Problem set: a minibinder for the large ribosomal subunit protein uL24

The target is the large ribosomal subunit protein uL24 from Pseudomonadota, possibly one domain of it.

Target sequence: MKRIKSGDEVIVIAGKSKGHIGKVLRVIDDAVVVEGGNLIKKHIKPNPQKPENKGGIIAREAPLHVSNVAHYNPVTKKADKVGFKYLESNGVSKKVRYYKSNNEIIDRI

Starting binder sequence: GDAEEAAERLFAVYDAFFDELAARRVRLSARELEELPELFLDFVDEHQDEDDIEAAARRLRRLFRRFLRRVERRR

A model of the two together, with the target as the first chain:
Amino acid sequence: MKRIKSGDEVIVIAGKSKGHIGKVLRVIDDAVVVEGGNLIKKHIKPNPQKPENKGGIIAREAPLHVSNVAHYNPVTKKADKVGFKYLESNGVSKKVRYYKSNNEIIDRI
Amino acid sequence: GDAEEAAERLFAVYDAFFDELAARRVRLSARELEELPELFLDFVDEHQDEDDIEAAARRLRRLFRRFLRRVERRR
């Protein structure tokens, strides 16, 4: 089971986006794309030959290495580590993730 | 505007490439993680005035395929 999954709330702990909190949009092996995190921006220049083209700024998330993010615990409002444990649900044992600082379950059924 | 729509089309190609990388479980080095967005931004800057945005999108996809081949040959 991977520690970081799409939909997880994470905080950037290193790099240009340090301090940013957001949801994981994609996981690529050892990198993640975080909503609003590590934005790449491009200023689109106005084109005088096309007056309707006024230019602007476009932005998109660039990937972050997993070592640069941590889980964000919304109760403690801090970066946290996750652990794994088994819970029984409907007679079936399921492996779930939990926040280590307050033992709250991350994976909800 | 039209230029913003064109840029969003190119960003769609960029996003789709990340979906491909995730599906193939491609491992990128730290240098490659930095290189990919720079490659994309340079492409957008070079092609921001193109009238045929679908042709630009096809060129961008070819550029990303070349990048992927380089990554896979690194092994």
């Amino acid at each position: 089971m991977k520690r970081i999954k799409s939909g997880d709330e994470v905080i950037v702990i290193a790099g240009k986006s340090k301090g940013h909190i957001g949801k994981v949009l994609r996981v690529i092996d050892d990198a993640v794309v975080v909503e609003g995190g590590n934005l790449i921006k491009k200023h689109i220049k106005p084109n005088p030959q096309k007056p309707e083209n006024k230019g602007g700024i476009i932005a998109r998330e660039a990937p972050l290495h997993v070592s640069n993010v941590a889980h964000y615990n919304p109760v403690t409002k801090k970066a946290d580590k996750v652990g794994f444990k088994y819970l029984e649900s409907n007679g079936v044992s399921k492996k779930v993730r939990y926040y280590k600082s307050n033992n709250e379950i991350i994976d909800r059924i | 505007g039209d230029a913003e729509e064109a840029a969003e089309r190119l960003f769609a190609v960029y996003d789709a490439f990340f979906d491909e990388l995730a599906a193939r479980r491609v491992r990128l080095s730290a240098r490659e993680l930095e290189e990919l967005p720079e490659l994309f931004l340079d492409f957008v800057d070079e092609h921001q005035d193109e009238d045929d945005i679908e042709a630009a999108a096809r060129r961008l996809r070819r550029l990303f395929r070349r990048f992927l081949r380089r990554v896979e040959r690194r092994r």

All structures here are computed models, and every verdict on binding comes from a predicted score for the interface; nothing was measured.

1. Q: The starting binder is the first working design. Does its F11W variant still hold onto the target as well as before?

A: No, it is predicted to hold on less well. F11 sits on helix 1 and packs against target I58, A59 and R60. W11 occupies the same place in the sequence, but the model cannot settle on a position for its side chain. Tryptophan is larger than phenylalanine, so the likely reason is that this spot does not readily accommodate the extra bulk. The working design keeps F11.

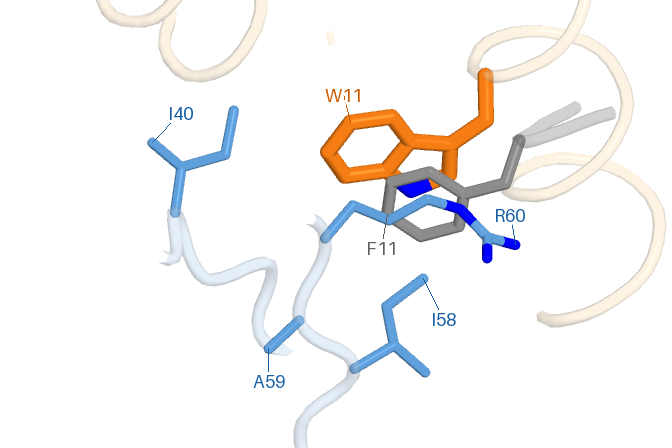
F11W in close-up, with the old side chain in gray, the new one in orange and target residues I40, I58, A59 and R60 in blue. In every panel, a dashed line is a polar contact in that particular model; the text follows the consensus of the predictions, so the two can differ.

2. Q: Is the Y14F+Q48E variant a weaker or stronger partner for the target?

A: Apparently neither; predicted binding is about the same. On helix 1, Y14 packs against target R60, while F14 turns to target I40 instead. In the loop after helix 2, Q48 makes only slight contact with target I44 and K45, whereas E48 forms a salt bridge with target K42. Binder L41 and D45 lose their packing on K42, and L41 also leaves I40. The new charge pair may simply be offset by these losses. Neither mutation is carried forward.

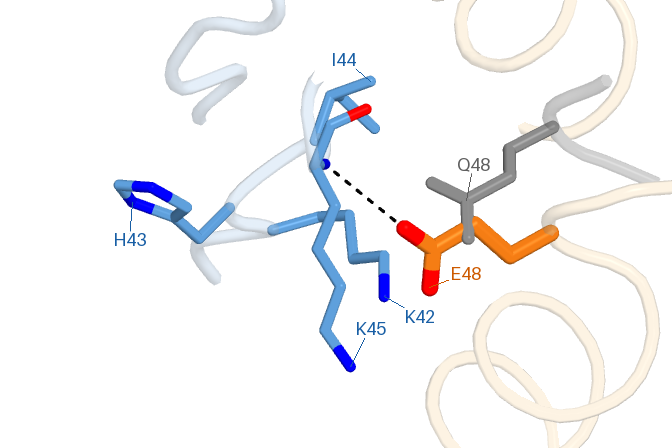
Q48E in close-up, with target residues K42, H43, I44 and K45.

3. Q: We are deciding which designs to keep. Should the F11W+L41N variant bind the target worse than the working design?

A: No, about the same, by prediction. The whole binder shifts on the target. W11 now has a clear position, packing on target I40, I58, A59 and R60. On helix 2, L41 had packed on target I40 and K42; N41 instead hydrogen-bonds to the backbone of target L39 and K41. Elsewhere, A3 loses target N53 and F18 loses target I28. A polar side chain can replace greasy packing with hydrogen bonds, which may be why the balance comes out level. The working design is unchanged.

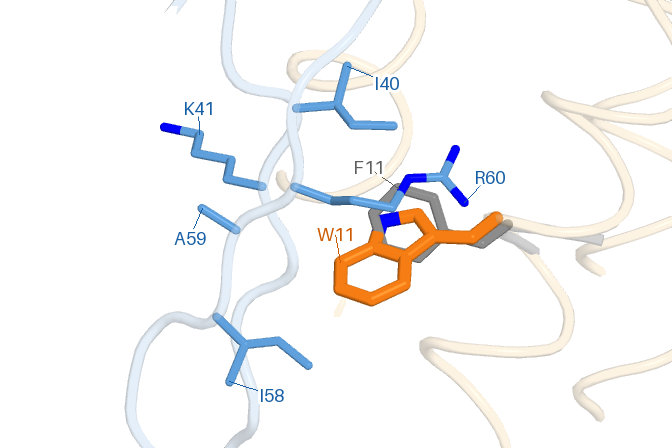
F11W in close-up, with the old binder laid onto the new pose and target residues I40, K41, I58, A59 and R60.

4. Q: In what direction, if any, would A3P+V44M move binding to the target?

A: Upward, according to the prediction. At the start of helix 1, A3 packs on target N53, and P3 has only a faint contact with target I44 and K45. On helix 2, V44 packs on target I58, while M44 packs on target K42. A7 gains target I44, but L41 and D45 lose K42, and D49 loses its hydrogen bond to target N47. Methionine is long enough to lie along a lysine side chain, which may help, but the contacts do not clearly explain the gain or show which mutation matters. Both are carried forward in the new working design.

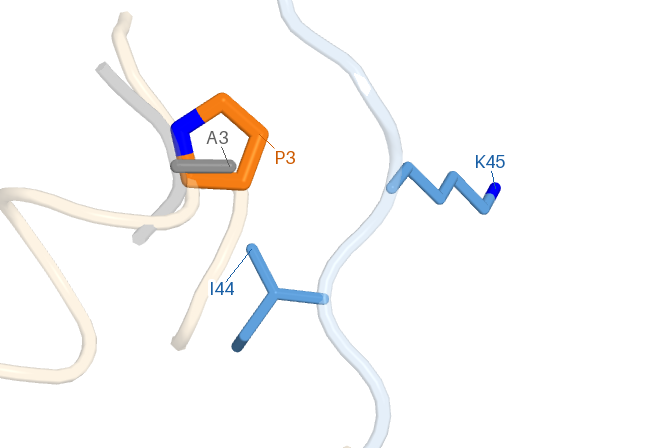
A3P in close-up, with the old binder laid onto the new pose and target residues I44 and K45.

5. Q: Relative to the working design, would F18L be expected to raise or lower binding to the target?

A: Raise it, most likely, and by a large margin. F18, on helix 1, packs on target R26, I28 and P63. L18 keeps R26 and P63 but gives up I28. Nearby, the backbone of D15 gains a hydrogen bond to target R26, and R27 packs on target D29. With only one mutation, the predicted gain belongs to F18L. A plausible reason is that the smaller side chain stays greasy while letting its neighbors settle better. L18 joins the working design.

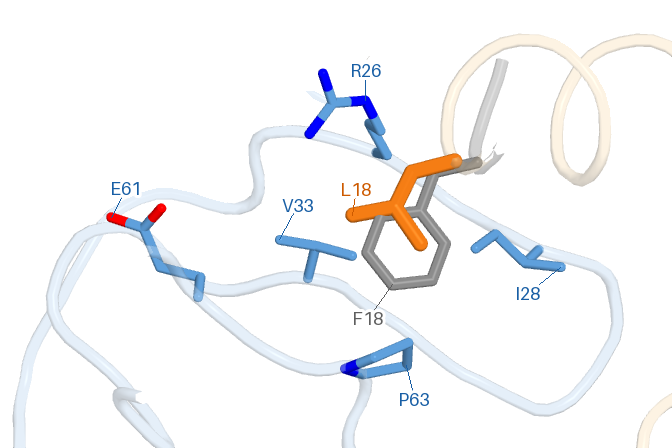
F18L in close-up, with target residues R26, I28, V33, E61 and P63.

6. Q: Does the A7P+L18V variant still hold onto the target as well as before?

A: No, the prediction is that it holds on less well. Both positions are on helix 1. P7 still packs on target I44, as A7 does. L18 packs on target R26 and P63, but V18 only grazes R26, I28 and V33. The D15 backbone hydrogen bond to R26 and the packing of R27 on target D29 also disappear. Valine is shorter than leucine and may not reach far enough, though the pair was not separated. The working design keeps A7 and L18.

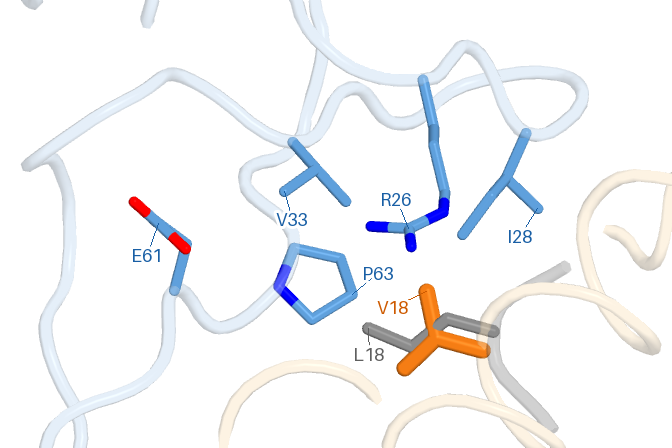
L18V in close-up, with target residues R26, I28, V33, E61 and P63.

7. Q: Is the D2N+R27K variant a weaker or stronger partner for the target?

A: Apparently neither, as modelled. Near the binder's start, D2 hydrogen-bonds to target N53, while N2 makes only slight contact with it. In the loop between the helices, R27 packs on target D29 and forms salt bridges with D29 and D30. K27 keeps the packing and the salt bridge with D30. Lysine preserves the positive charge opposite these acidic residues, which probably limits the cost. The working design stays as it was.

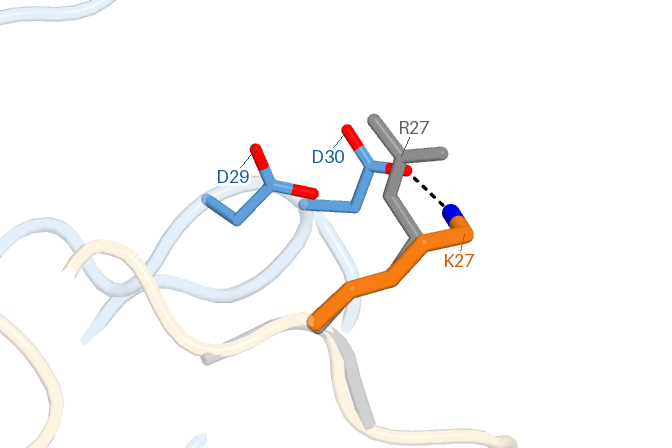
R27K in close-up, with target residues D29 and D30.

8. Q: We are deciding which designs to keep. Should the P37I variant bind the target worse than the working design?

A: Yes, worse, by prediction. P37 is on helix 2 and packs on target A62, and I37 does the same. A30 gains packing on target H65, while the D15 backbone loses its hydrogen bond to target R26. That loss may contribute, but the contacts at position 37 itself do not explain the drop. P37 stays.

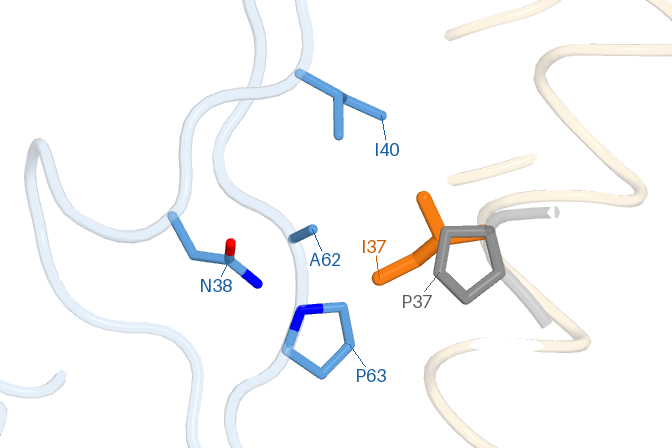
P37I in close-up, with target residues N38, I40, A62 and P63.

9. Q: In what direction, if any, would L21Y+M44D move binding to the target?

A: Downward, the prediction says. On helix 1, Y21 packs on target I28 just as L21 does. On helix 2, M44 packs on target K42, and D44 forms a salt bridge with it instead. Meanwhile D45 loses its own salt bridge with K42, so the new acid may merely take over a pairing that already existed. L18 and the D15 backbone also lose contacts with target R26. Which mutation does the harm is not resolved, and neither is kept.

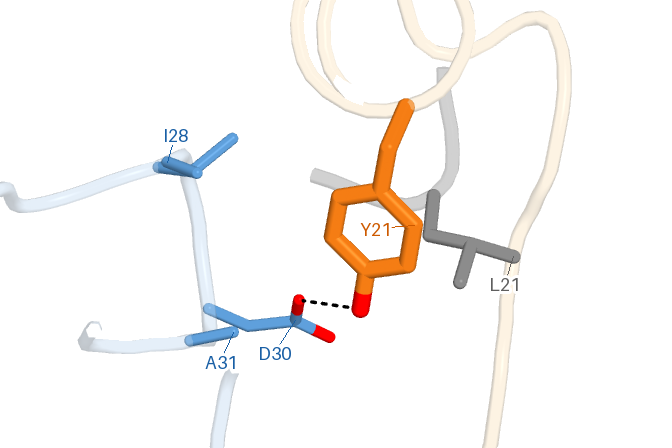
L21Y in close-up, with the old binder laid onto the new pose and target residues I28, D30 and A31.

10. Q: Relative to the working design, would E4A+L33F be expected to raise or lower binding to the target?

A: Lower it, most likely, and by a lot. E4, on helix 1, lies loosely near target I44, N53 and I58; A4 stays near only the first two. On helix 2, F33 packs on target A31, P63 and H65, exactly as L33 does. D2 even gains a salt bridge with target K50, while R27 loses its packing on target D29. These contacts do not account for so large a predicted fall. The working design keeps E4 and L33.

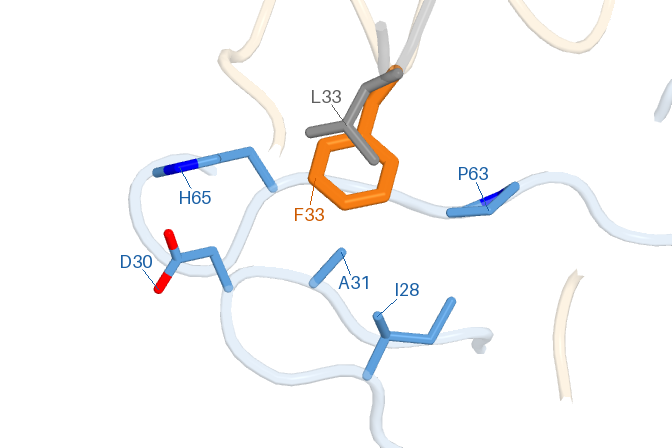
L33F in close-up, with target residues I28, D30, A31, P63 and H65.

11. Q: Does the E4D+Y14F variant still hold onto the target as well as before?

A: No, it is predicted to hold on far less well. In the present working design, Y14 packs on target I40 and R60, and its side chain hydrogen-bonds to the backbone of target E61. F14 keeps only I40. D4, like E4, has just faint contacts, and loses the one near target I58. Phenylalanine lacks tyrosine's hydroxyl, so it cannot make that hydrogen bond, a likely part of the cost. How much comes from E4D is unknown. Neither mutation is kept.

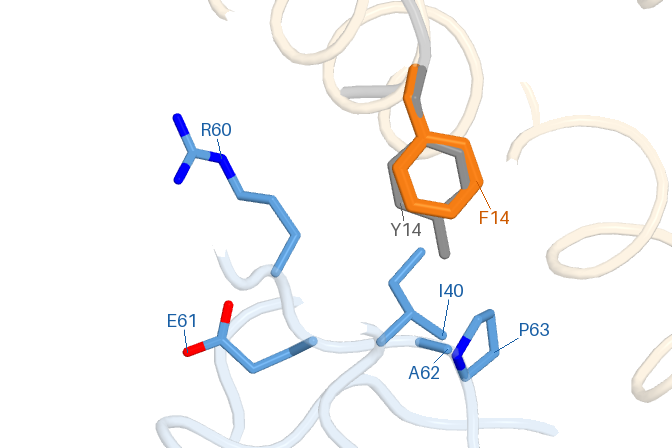
Y14F in close-up, with target residues I40, R60, E61, A62 and P63.

12. Q: Is the D2L+E8W variant a weaker or stronger partner for the target?

A: Apparently neither, in the prediction. D2 gives up its hydrogen bond to target N53; L2 packs on target K42 and pairs backbone to backbone with target H43 and K45. On helix 1, E8 has only a slight contact with target I58, while W8 packs on it. E4 also gains a hydrogen bond to N53. The contacts look richer, yet the prediction does not improve, and they do not say why. The working design is unchanged.

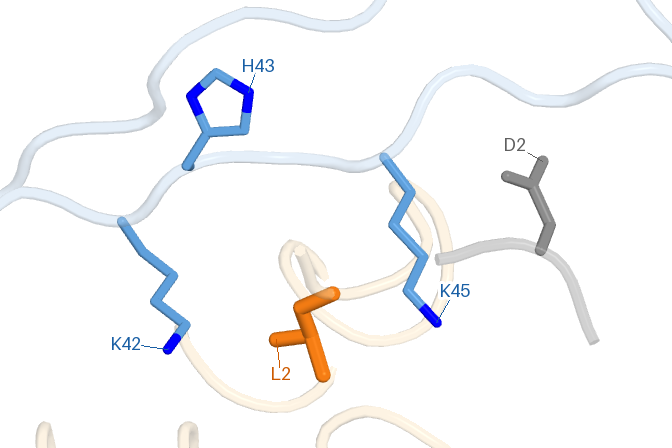
D2L in close-up, with the old binder laid onto the new pose and target residues K42, H43 and K45.

13. Q: We are deciding which designs to keep. Should the A30L+Q48E variant bind the target worse than the working design?

A: No, it is predicted to bind better. At the start of helix 2, A30 has no steady target contact, while L30 packs on target H65. In the loop after that helix, Q48 lies loosely near target K42, and E48 forms salt bridges with K42 and K45. A larger greasy side chain and a negative charge facing two lysines are both plausible helps, but their shares cannot be separated. Both mutations enter the working design.

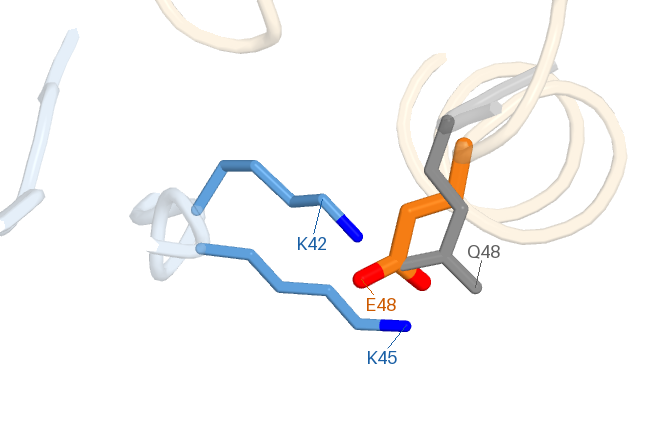
Q48E in close-up, with target residues K42 and K45.

14. Q: In what direction, if any, would A12D+P37I move binding to the target?

A: Downward, and far, by prediction. A12, on helix 1, has no steady target contact, and D12 comes only loosely near target R60. I37 still packs on target A62, as P37 does. Other contacts go: P3 with target N47, A7 with I44, and Y14 with R60. An acid near an arginine should suit it by charge, so the lost packing elsewhere may matter more. The working design keeps A12 and P37.

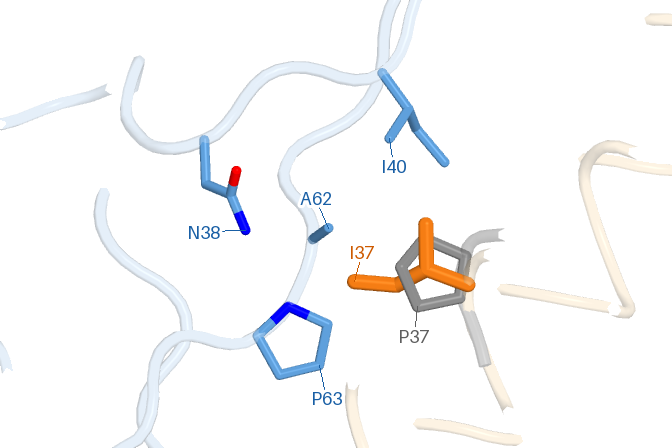
P37I in close-up, with target residues N38, I40, A62 and P63.

15. Q: Relative to the working design, would A12D+Y14F be expected to raise or lower binding to the target?

A: Lower it, most likely. D12 again makes only slight contact with target R60. F14 packs on target I40 but loses R60 and the hydrogen bond to the backbone of E61 that Y14 makes. P37 gains packing on I40. The missing hydroxyl is again a reasonable suspect, though A12D may share the blame. Neither mutation is carried forward.

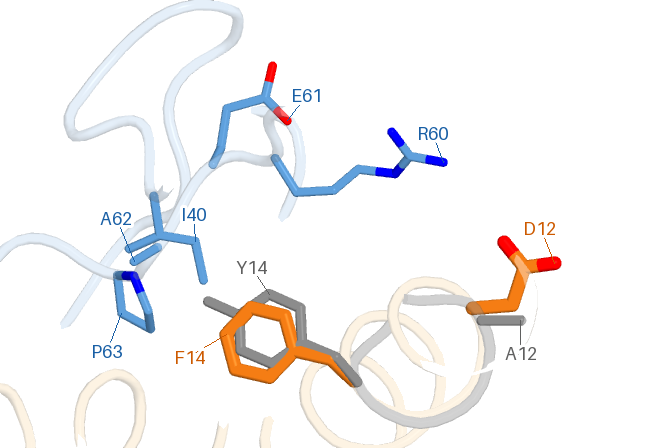
Y14F and A12D in close-up, with target residues I40, R60, E61, A62 and P63.

16. Q: Does the Y14F+P37I variant still hold onto the target as well as before?

A: No, less well, the prediction says. F14 now packs on target P63, giving up I40, R60 and the hydrogen bond to the E61 backbone. I37 packs on target A62 and also P63. E8 gains a salt bridge with R60, but F11 loses its packing on target K42. The added greasy contact and charge pair seemingly do not repay what Y14 supplied. The working design stands.

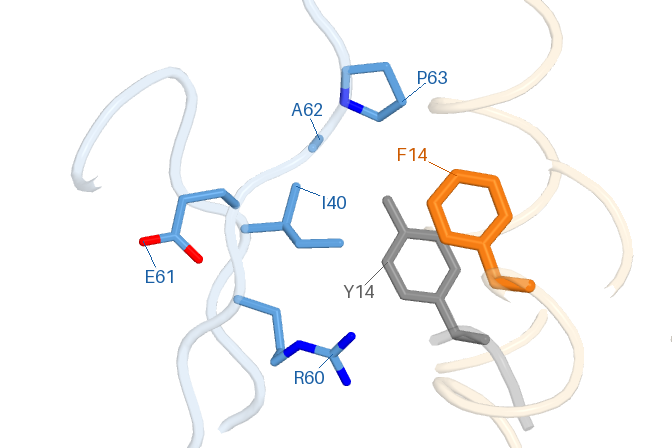
Y14F in close-up, with target residues I40, R60, E61, A62 and P63.

17. Q: Is the Y14K+L41V variant a weaker or stronger partner for the target?

A: Weaker, it appears, and by a large predicted margin. K14 packs on target I40 but loses R60 and the hydrogen bond to the backbone of E61. On helix 2, L41 packs on I40, which the shorter V41 scarcely reaches. L18 and the D15 backbone also lose contacts with target R26. Lysine brings a positive charge close to positively charged R60, a likely handicap, though L41V may add to it. Y14 and L41 remain.

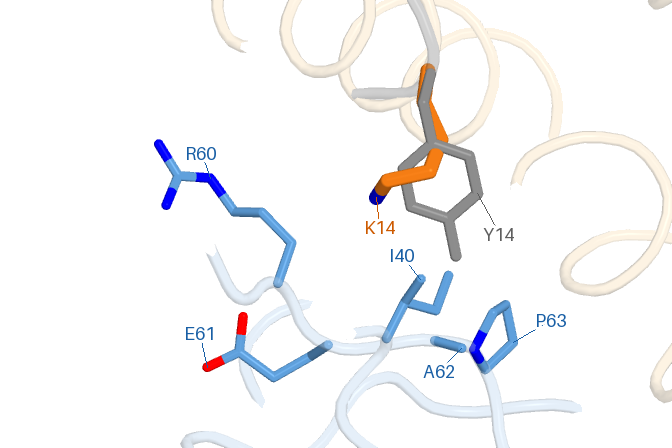
Y14K in close-up, with target residues I40, R60, E61, A62 and P63.

18. Q: We are deciding which designs to keep. Should the A6L variant bind the target worse than the working design?

A: No, about the same, by prediction. Position 6 is on helix 1, and neither A6 nor L6 has a steady contact with the target. D2 gains a hydrogen bond to target N47, without a visible benefit. A greasy side chain that does not meet the target has little obvious way to help. The working design keeps A6.

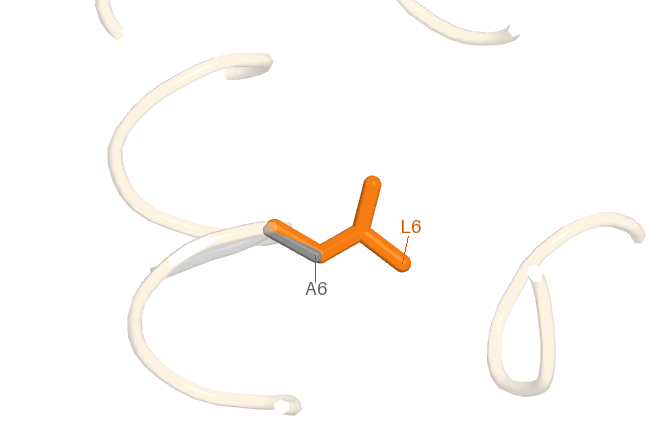
A6L in close-up, with no target residue near enough to be drawn.

The final design is therefore the working design reached in trial 13. It carries A3P, V44M, F18L, A30L and Q48E, and is predicted to bind far better than the starting binder.

Final binder sequence: GDPEEAAERLFAVYDAFLDELAARRVRLSLRELEELPELFLDFMDEHEDEDDIEAAARRLRRLFRRFLRRVERRR

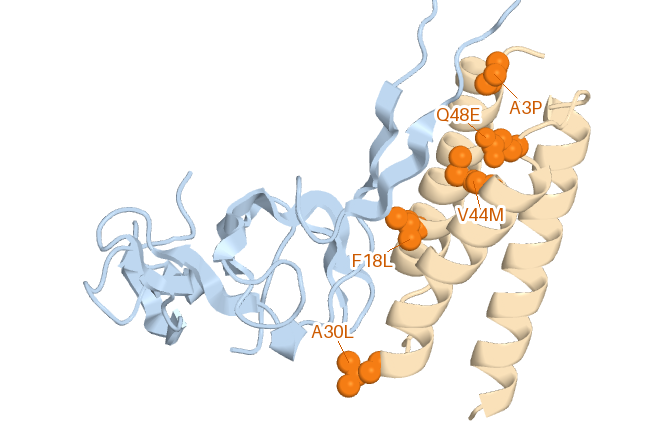
The whole final complex, with the target in pale blue, the binder in pale orange and the side chains that differ from the start as orange spheres.

What does this target want from a binder? The predictions favor a greasy helix 1 face of moderate size. Leucine at 18, against target R26 and P63, has the clearest support, since F18L was tried alone; valine there fared worse, but alongside A7P. Phenylalanine at 11 is preferred to tryptophan when nothing else changes. Tyrosine at 14 offers both an aromatic ring and a hydrogen bond to the backbone of target E61. Every replacement tried after the early rounds was predicted to be worse, though always with a second mutation.

On helix 2, proline at 37 is favored over isoleucine, for reasons the contacts leave open. Leucine at 30, 33 and 41 and methionine at 44 supply packing around target H65, A31, I40 and K42, but their individual worth was not isolated.

Charge should oppose charge. Acids at 45, 48 and 49 face target K42 and K45, D15 and D19 face target R26 and R60, and a basic residue at 27 faces target D29 and D30. Glutamate at 48 came with a gain in one pairing and no change in another, so its support is moderate.

The predictions advise against lysine at 14, near target R60, and against disturbing E4 or A12 without a separate test, since each variant changing them fell, always in company. They also warn that more contacts do not guarantee better predicted binding.